# Editing a minibinder against a bacterial response regulator

The target is a bacterial response regulator, possibly just one domain of it.

Target sequence: MKARLLLIDDEEQFVEALSERLSMRDYDVTTSLTGEDAIEKITNYNFDVVILDVRLPGIEGPEILREIKSVKPLIEVIMLTGQGTVEMAIEGMKLGAFDFLMKPCETEDLTAKIDKAHDRKAEQEDRIRTAKISHSTSSPRSVLNDI

The site spans a helix bearing Val86, Glu87, Ala89, Ile90, Met93 and Lys94, a strand from Asp99 to Met102, and the nearby Thr81, Gly82 and Gln83.

The starting binder, 83 residues long: SPPPSYEQIEKALESFLKHAKYFTPEQRPKLLELLASQYGVPLEYLPEDLVSAVKGGAELEELEEAIEEIKEELRRLREEEAQ

This is the structural model for those sequences.
């Protein structure tokens, strides 16, 4: 199953073009032109991977990332950054973003990162599910020592 | 394109070391690449031993020592060019 995506960028023509390219690759794409709209959608709908421009009017990318992780901790975030915003992308990585890309980027580079982020989310969901099963039956000792 | 200056290389490595403690060993190769790019330093101009150590998950203390040695060599090379 392809990832459910939220694409957040204030440049309407860029958002529309990238959304079409990702949809042609069978991703489920939702778009937001502002941080406020994005947070509302994340609160009310389920996404796997967020693609976030680091510079948005009003609320900037690192703050939006903080909000996303506060509301939905398992969502993976990929940041898009330009030459003048690399430090904000690094701040996002410190806050738990999955990865980032420089704009302009090839769609294939972005989809490779989306798929890896989706895999990490799925792995984390499996670990949580497995931990709940192990806790309810018995507590395996030293599981961490065997990994 | 022209090779990066010794100052660009030094700034890239200093920035990497400043931030590396906030990242896992697995994330550090990407951090190095992006900070080097920000300072105009293609990855092939960084010492191969450093790049290999970062990719291999070397401990931060080892990276600090390696980078200090590289900074000394860059200072020496700048002095030789001024002659």
């Amino acid at each position: 199953m392809k990832a459910r995506l939220l694409l957040i960028d204030d440049e309407e023509q860029f958002v529309e073009a990238l959304s079409e390219r990702l949809s042609m690759r069978d991703y489920d794409v939702t778009t937001s032109l502002t941080g406020e709209d994005a947070i509302e959608k994340i609160t009310n709908y389920n996404f796997d991977v967020v693609i976030l421009d680091v510079r948005l009017p009003g609320i900037e990318g690192p703050e939006i990332l903080r909000e996303i992780k506060s509301v939905k901790p398992l969502i993976e975030v990929i940041m898009l950054t330009g030459q003048g915003t690399v430090e904000m992308a690094i701040e996002g990585m410190k806050l738990g973003a999955f990865d980032f890309l420089m704009k302009p980027c090839e769609t294939e580079d972005l989809t490779a990162k989306i798929d890896k982020a989706h895999d990490r989310k799925a792995e984390q969901e499996d670990r949580i599910r497995t931990a709940k099963i192990s806790h309810s039956t018995s507590s395996p000792r030293s599981v961490l020592n065997d990994i | 394109s022209p090779p990066p200056s010794y100052e660009q290389i030094e700034k890239a490595l200093e920035s990497f070391l400043k931030h590396a403690k906030y990242f896992t060993p697995e994330q550090r190769p990407k951090l190095l690449e992006l900070l080097a790019s920000q300072y105009g330093v293609p990855l092939e101009y960084l010492p191969e031993d450093l790049v290999s150590a970062v990719k291999g998950g070397a401990e931060l203390e080892e990276l600090e020592e390696a980078i200090e040695e590289i900074k000394e060599e860059l200072r020496r090379l700048r002095e030789e060019e001024a002659q």

Every structure and binding outcome here is computed, not measured. Edits are always to the binder, and all residues mentioned with numbers above 80 belong to the target.

## Lys30Leu

Lys30 lies in the binder's second helix and has no assignable partners, since the starting design cannot be placed reliably on the target. Is predicted binding better after Lys30Leu, or not?

Better, yes. The binder now settles into place, with Leu30 against the target's Phe100. Leucine probably suits this aromatic surface because, unlike lysine, it has no charge to bury. This candidate becomes the working design.

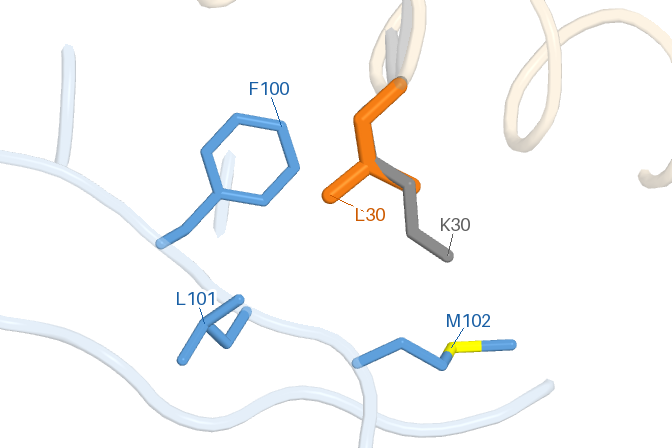
Lys30Leu near Phe100, Leu101 and Met102, with the old binder laid onto the new pose, the old side chain gray, the new one orange and target residues blue. Only one of the repeated predictions is pictured each time, with dashes for its possible hydrogen bonds; the text follows the consensus of the predictions, so the two can differ.

## His19Tyr

His19, in the first helix, rests against the target's Ile90. Would you expect His19Tyr to destabilise the complex?

Yes, the complex is likely destabilised. Tyr19 also meets Ile90, so the contacts do not explain the loss. His19 stays.

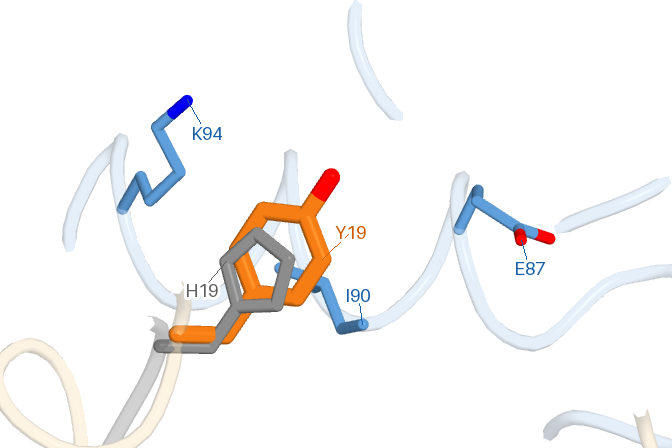
His19Tyr beside the target's Glu87, Ile90 and Lys94.

## Phe23Trp

Phe23, in the loop between those helices, nestles against the target's Ile90, Met93 and Phe100. Does Phe23Trp damage predicted binding?

It does, severely. The binder no longer has a dependable placement, suggesting that tryptophan's double ring is too large for this hydrophobic niche. The edit is dropped.

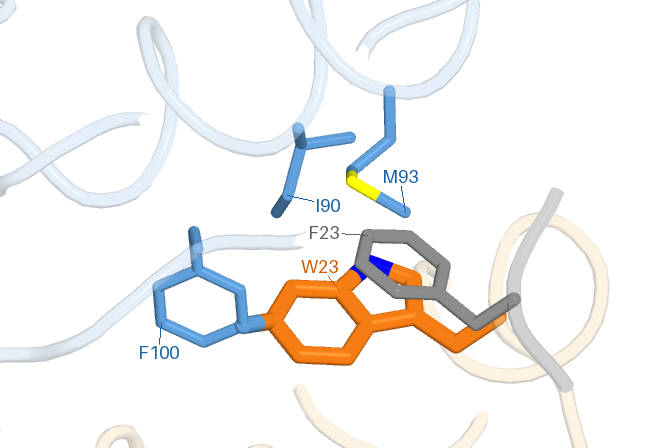
Phe23Trp with the target's Ile90, Met93 and Phe100.

## Leu31Phe

Leu31, in the second helix, contacts the target's Ile90. Does the model bind better after Leu31Phe, or not?

It does. Phe31 touches both Val86 and Ile90, although the binder's Leu35 lets go of Ile90. The broader ring plausibly covers more of the target helix's nonpolar face. Phe31 joins Leu30 in the working design.

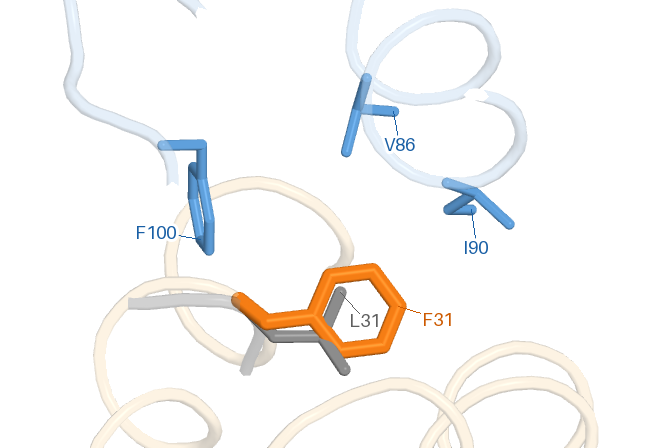
Leu31Phe with the target's Val86, Ile90 and Phe100.

## Phe23Tyr

The loop's Phe23 still sits among the target's Ile90, Met93 and Phe100. Would you expect Phe23Tyr to destabilise the complex?

Yes, it is likely much less stable, and no reliable binding arrangement emerges. Tyrosine adds only a hydroxyl, which may find neither room nor a hydrogen-bond partner among these nonpolar side chains. Phe23 is retained.

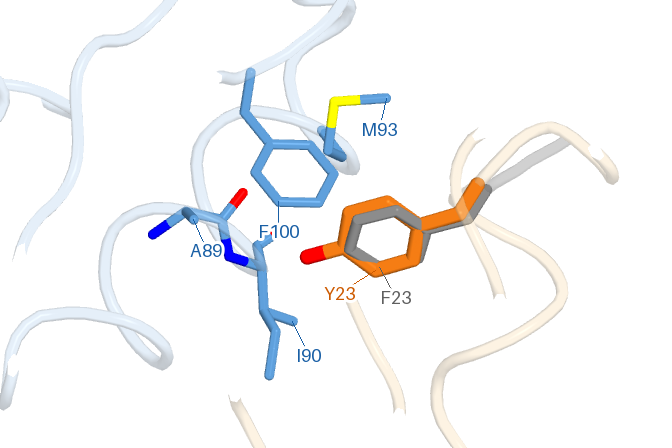
Phe23Tyr laid onto the earlier design's pose, near the target's Ala89, Ile90, Met93 and Phe100.

## Phe23Trp with Phe31 present

Phe23 has the same partners, Ile90, Met93 and Phe100, as it had before Phe31 arrived. Does Phe23Trp damage binding in this setting?

It does; predicted binding suffers greatly, and the binder's position is again uncertain. With tyrosine failing too, the niche appears closely fitted to phenylalanine, which stays.

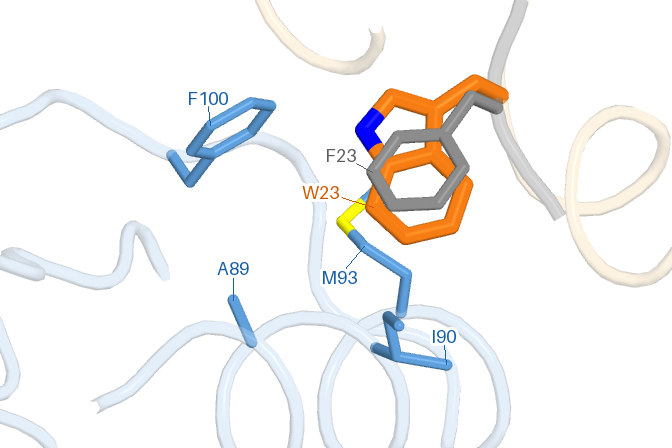
Phe23Trp with the target's Ala89, Ile90, Met93 and Phe100.

## Tyr22Glu/Leu34Tyr/Gln38Arg

Tyr22, in the first helix, leans on the target's Lys94. In the second, Leu34 touches Val86 and Met102, while Gln38 touches Val86 and hydrogen-bonds to Glu87. Is predicted binding better after Tyr22Glu/Leu34Tyr/Gln38Arg, or not?

No, it is far worse, with no trustworthy placement. Glu22 and Arg38 look like charge partners for Lys94 and Glu87, but losing the ring at 22 or crowding position 34 could outweigh that. No single edit can be blamed, and all three are discarded.

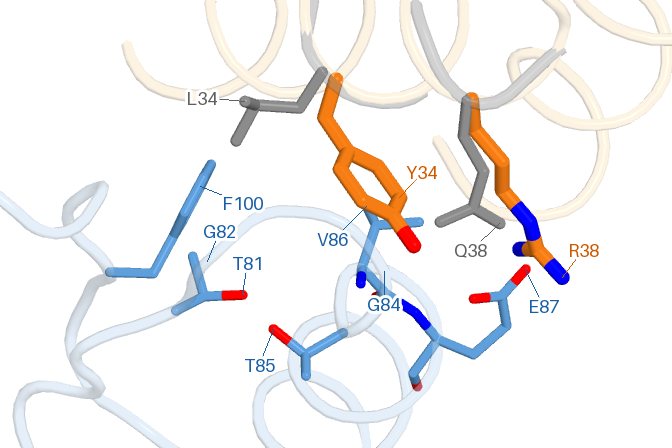
Leu34Tyr and Gln38Arg laid onto the earlier design's pose, near target residues including Val86, Glu87 and Phe100.

## Gln27Arg/Leu34Ile/Ser37Gln

Along the second helix, Gln27 lies against the target's Asp99 and hydrogen-bonds to both it and the Phe98 backbone. Leu34 meets Val86 and Met102, and Ser37 grazes Gln83. Would you expect Gln27Arg/Leu34Ile/Ser37Gln to destabilise the complex?

Yes, a large destabilisation is predicted, leaving the new contacts undefined. Arginine may be too long to reproduce glutamine's hydrogen bonds, or isoleucine's branching may fit poorly, but the effects cannot be separated. The working design is unchanged.

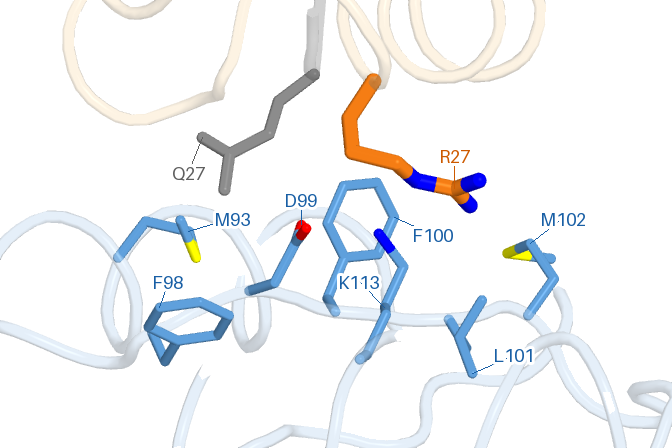
Gln27Arg among target residues including Phe98, Asp99 and Phe100.

## Leu35Lys

Leu35, in the second helix, only brushes the target's Val86. Does Leu35Lys damage binding?

It does; predicted binding falls sharply. Lys35 lies against Val86 and forms a salt bridge with Glu87, but the binder's Phe31 loses Val86. The salt bridge probably cannot repay the disturbed packing and the cost of a charge beside a hydrophobic patch. Leu35 stays.

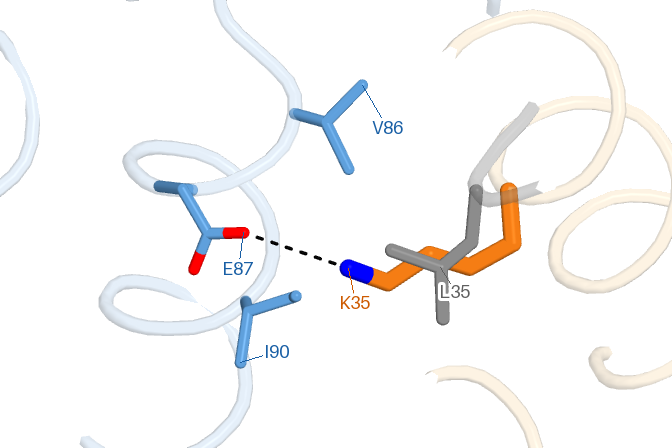
Leu35Lys with the target's Val86, Glu87 and Ile90.

## His19Tyr with Phe31 present

His19 still touches the target's Ile90, now sharing it with Phe31. Is predicted binding better after His19Tyr here, or not?

Not better; it is about unchanged. Tyr19 keeps the Ile90 contact, with one ring apparently standing in for another. The working design retains histidine.

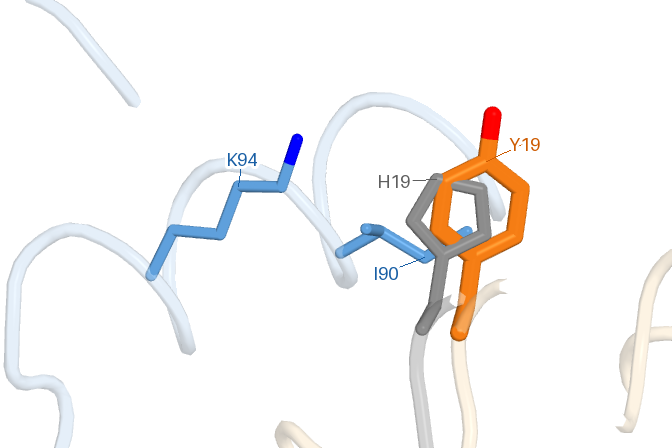
His19Tyr beside the target's Ile90 and Lys94.

## Phe31Ala

From the second helix, Phe31 spans the target's Val86 and Ile90. Would you expect Phe31Ala to destabilise the complex?

Yes, the complex is likely far less stable. Ala31 loses both contacts and only skims Phe100, while the binder's Leu35 regains Ile90. The order of phenylalanine over leucine, with alanine far behind phenylalanine, suggests that this position needs hydrophobic bulk. Phe31 is kept.

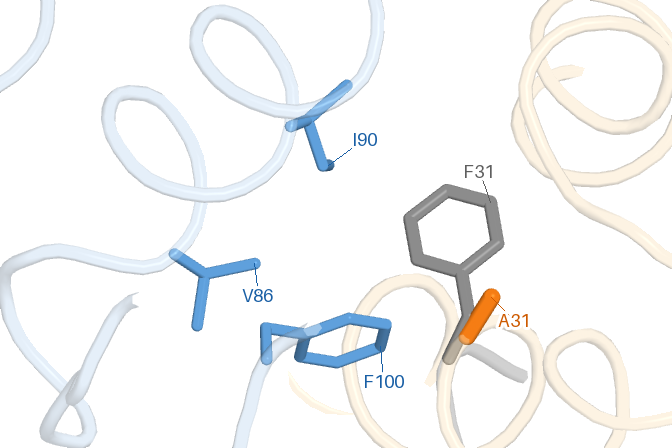
Phe31Ala with the target's Val86, Ile90 and Phe100.

## Gln27Asn/Ser37Lys/Gln38Tyr

In the second helix, Gln27 hydrogen-bonds to the target's Asp99 and Phe98 backbone, Ser37 just reaches Gln83, and Gln38 touches Val86 while hydrogen-bonding to Glu87. Does Gln27Asn/Ser37Lys/Gln38Tyr damage binding?

It doesn't; predicted binding improves. Asn27 keeps the Asp99 hydrogen bond and rests against Asp99 and Phe100, Lys37 lies along Gln83, and Tyr38 covers Val86. The binder's Leu30 and Glu33 also gain Met102.

Wider packing seems to outweigh the lost hydrogen bonds to Phe98 and Glu87 and Phe31's lost contact with Val86, though no one edit can take the credit. All three enter the working design.

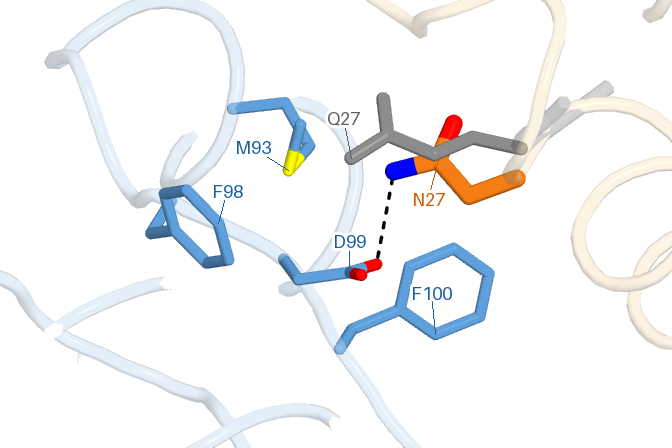
Gln27Asn with the target's Met93, Phe98, Asp99 and Phe100.

## Leu34Met

Leu34, in the second helix, bridges the target's Val86 and Met102. Is predicted binding better after Leu34Met, or not?

Not better; it is much the same. Met34 keeps both partners and adds Ala89 and Phe100, but the binder's Leu35 loses Val86. That loss, or the cost of ordering a flexible side chain, may cancel the gain. Leu34 stays.

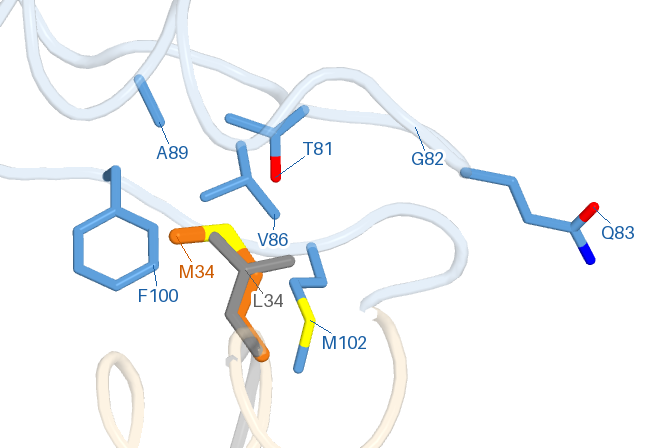
Leu34Met among target residues including Val86, Ala89, Phe100 and Met102.

## Tyr22Leu/Glu33Leu/Tyr38Phe

Tyr22 in the first helix meets the target's Lys94, while Glu33 and Tyr38 in the second meet Met102 and Val86 respectively. Would you expect Tyr22Leu/Glu33Leu/Tyr38Phe to destabilise the complex?

Yes, and the predicted loss is large. Each position keeps its partner and Leu22 adds Met93. Elsewhere, Leu34 gains Phe100 and Lys37 gains Met102, but Phe23 loses Ile90. Unseating Phe23 or stripping polar groups from the interface's edge may be responsible, though no edit is isolated. The candidate is set aside.

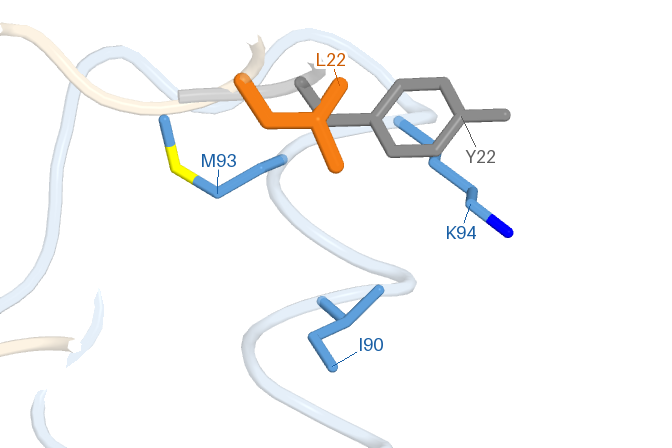
Tyr22Leu with the target's Ile90, Met93 and Lys94.

## Phe23Ile/Glu33Arg/Leu35Tyr

The loop's Phe23 contacts the target's Ile90, Met93 and Phe100. In the second helix, Glu33 touches Met102 and Leu35 touches Val86. Does Phe23Ile/Glu33Arg/Leu35Tyr damage binding?

It does; predicted binding suffers badly, and the binder finds no convincing position. Losing the ring at 23 is a reasonable suspect given that position's sensitivity, but either other edit could contribute. None is carried forward.

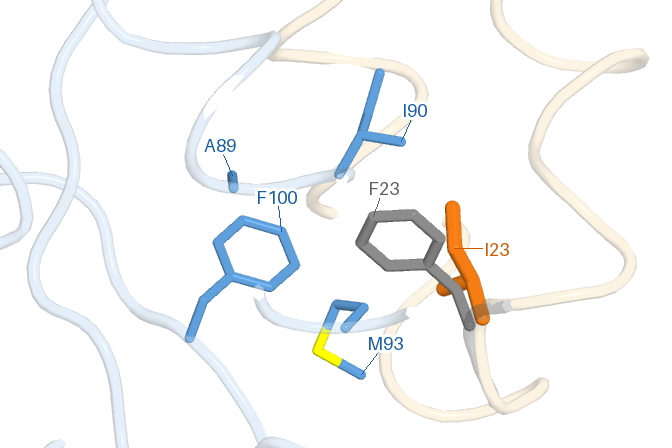
Phe23Ile laid onto the earlier design's pose, near the target's Ala89, Ile90, Met93 and Phe100.

## His19Tyr with Asn27, Lys37 and Tyr38 present

His19 continues to rest on the target's Ile90 after the changes to the second helix. Is predicted binding better after His19Tyr now, or not?

No, it is far worse. Tyr19 retains Ile90, while the binder's Leu34 gains Phe100 and Tyr38 gains Glu87, so the contacts offer no clear explanation. The cost of tyrosine seems to depend on the surrounding sequence. His19 stays.

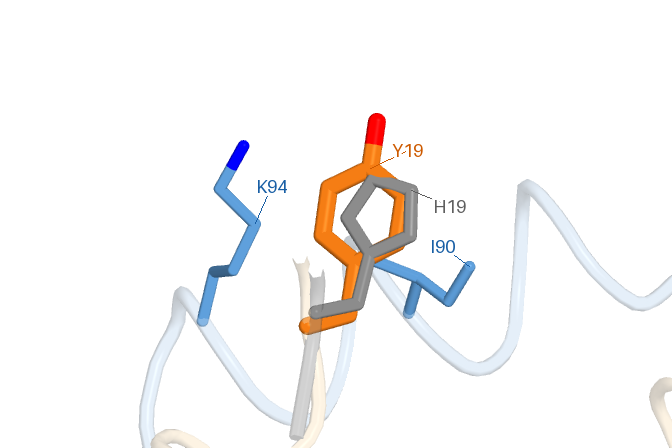
His19Tyr next to the target's Ile90 and Lys94.

## Lys30Leu/Leu31Phe/Gln27Asn/Ser37Lys/Gln38Tyr

The best design overall carries these five edits. It has a confidently modelled interface and is predicted to bind far better than the start.

Its sequence: SPPPSYEQIEKALESFLKHAKYFTPENRPLFLELLAKYYGVPLEYLPEDLVSAVKGGAELEELEEAIEEIKEELRRLREEEAQ

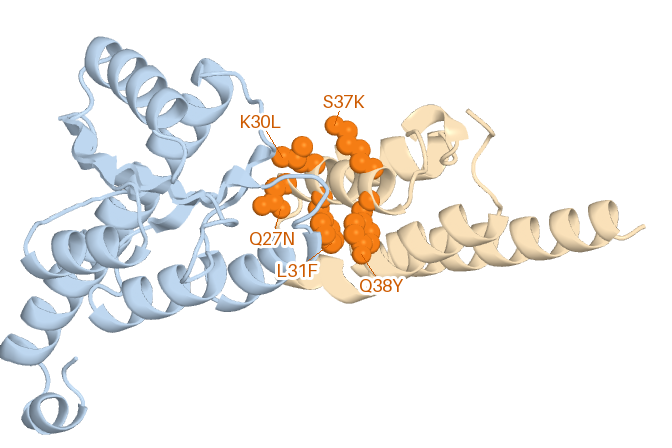
The whole final complex, with the target pale blue, the binder pale orange and side chains that differ from the start as orange spheres.

The predictions favor a binder that covers the target's Val86, Ile90, Met93, Phe100 and Met102 with well-fitted nonpolar side chains. That means phenylalanine at binder positions 23 and 31 and leucine at 30, 34 and 35, with methionine about as good at 34.

Around this core, they favor side chains that pack while keeping a polar group: His19 on Ile90, Tyr22 on Lys94 and Glu33 on Met102. Asn27 bonded to Asp99, Lys37 on Gln83 and Tyr38 on Val86 are supported only as a set.

They disfavor larger rings at 23, lysine at 30 or 35, and alanine at 31, while tyrosine at 19 is neutral at best. Extra contacts, even a salt bridge, do not ensure better predicted binding, particularly when existing hydrophobic packing is lost along the way.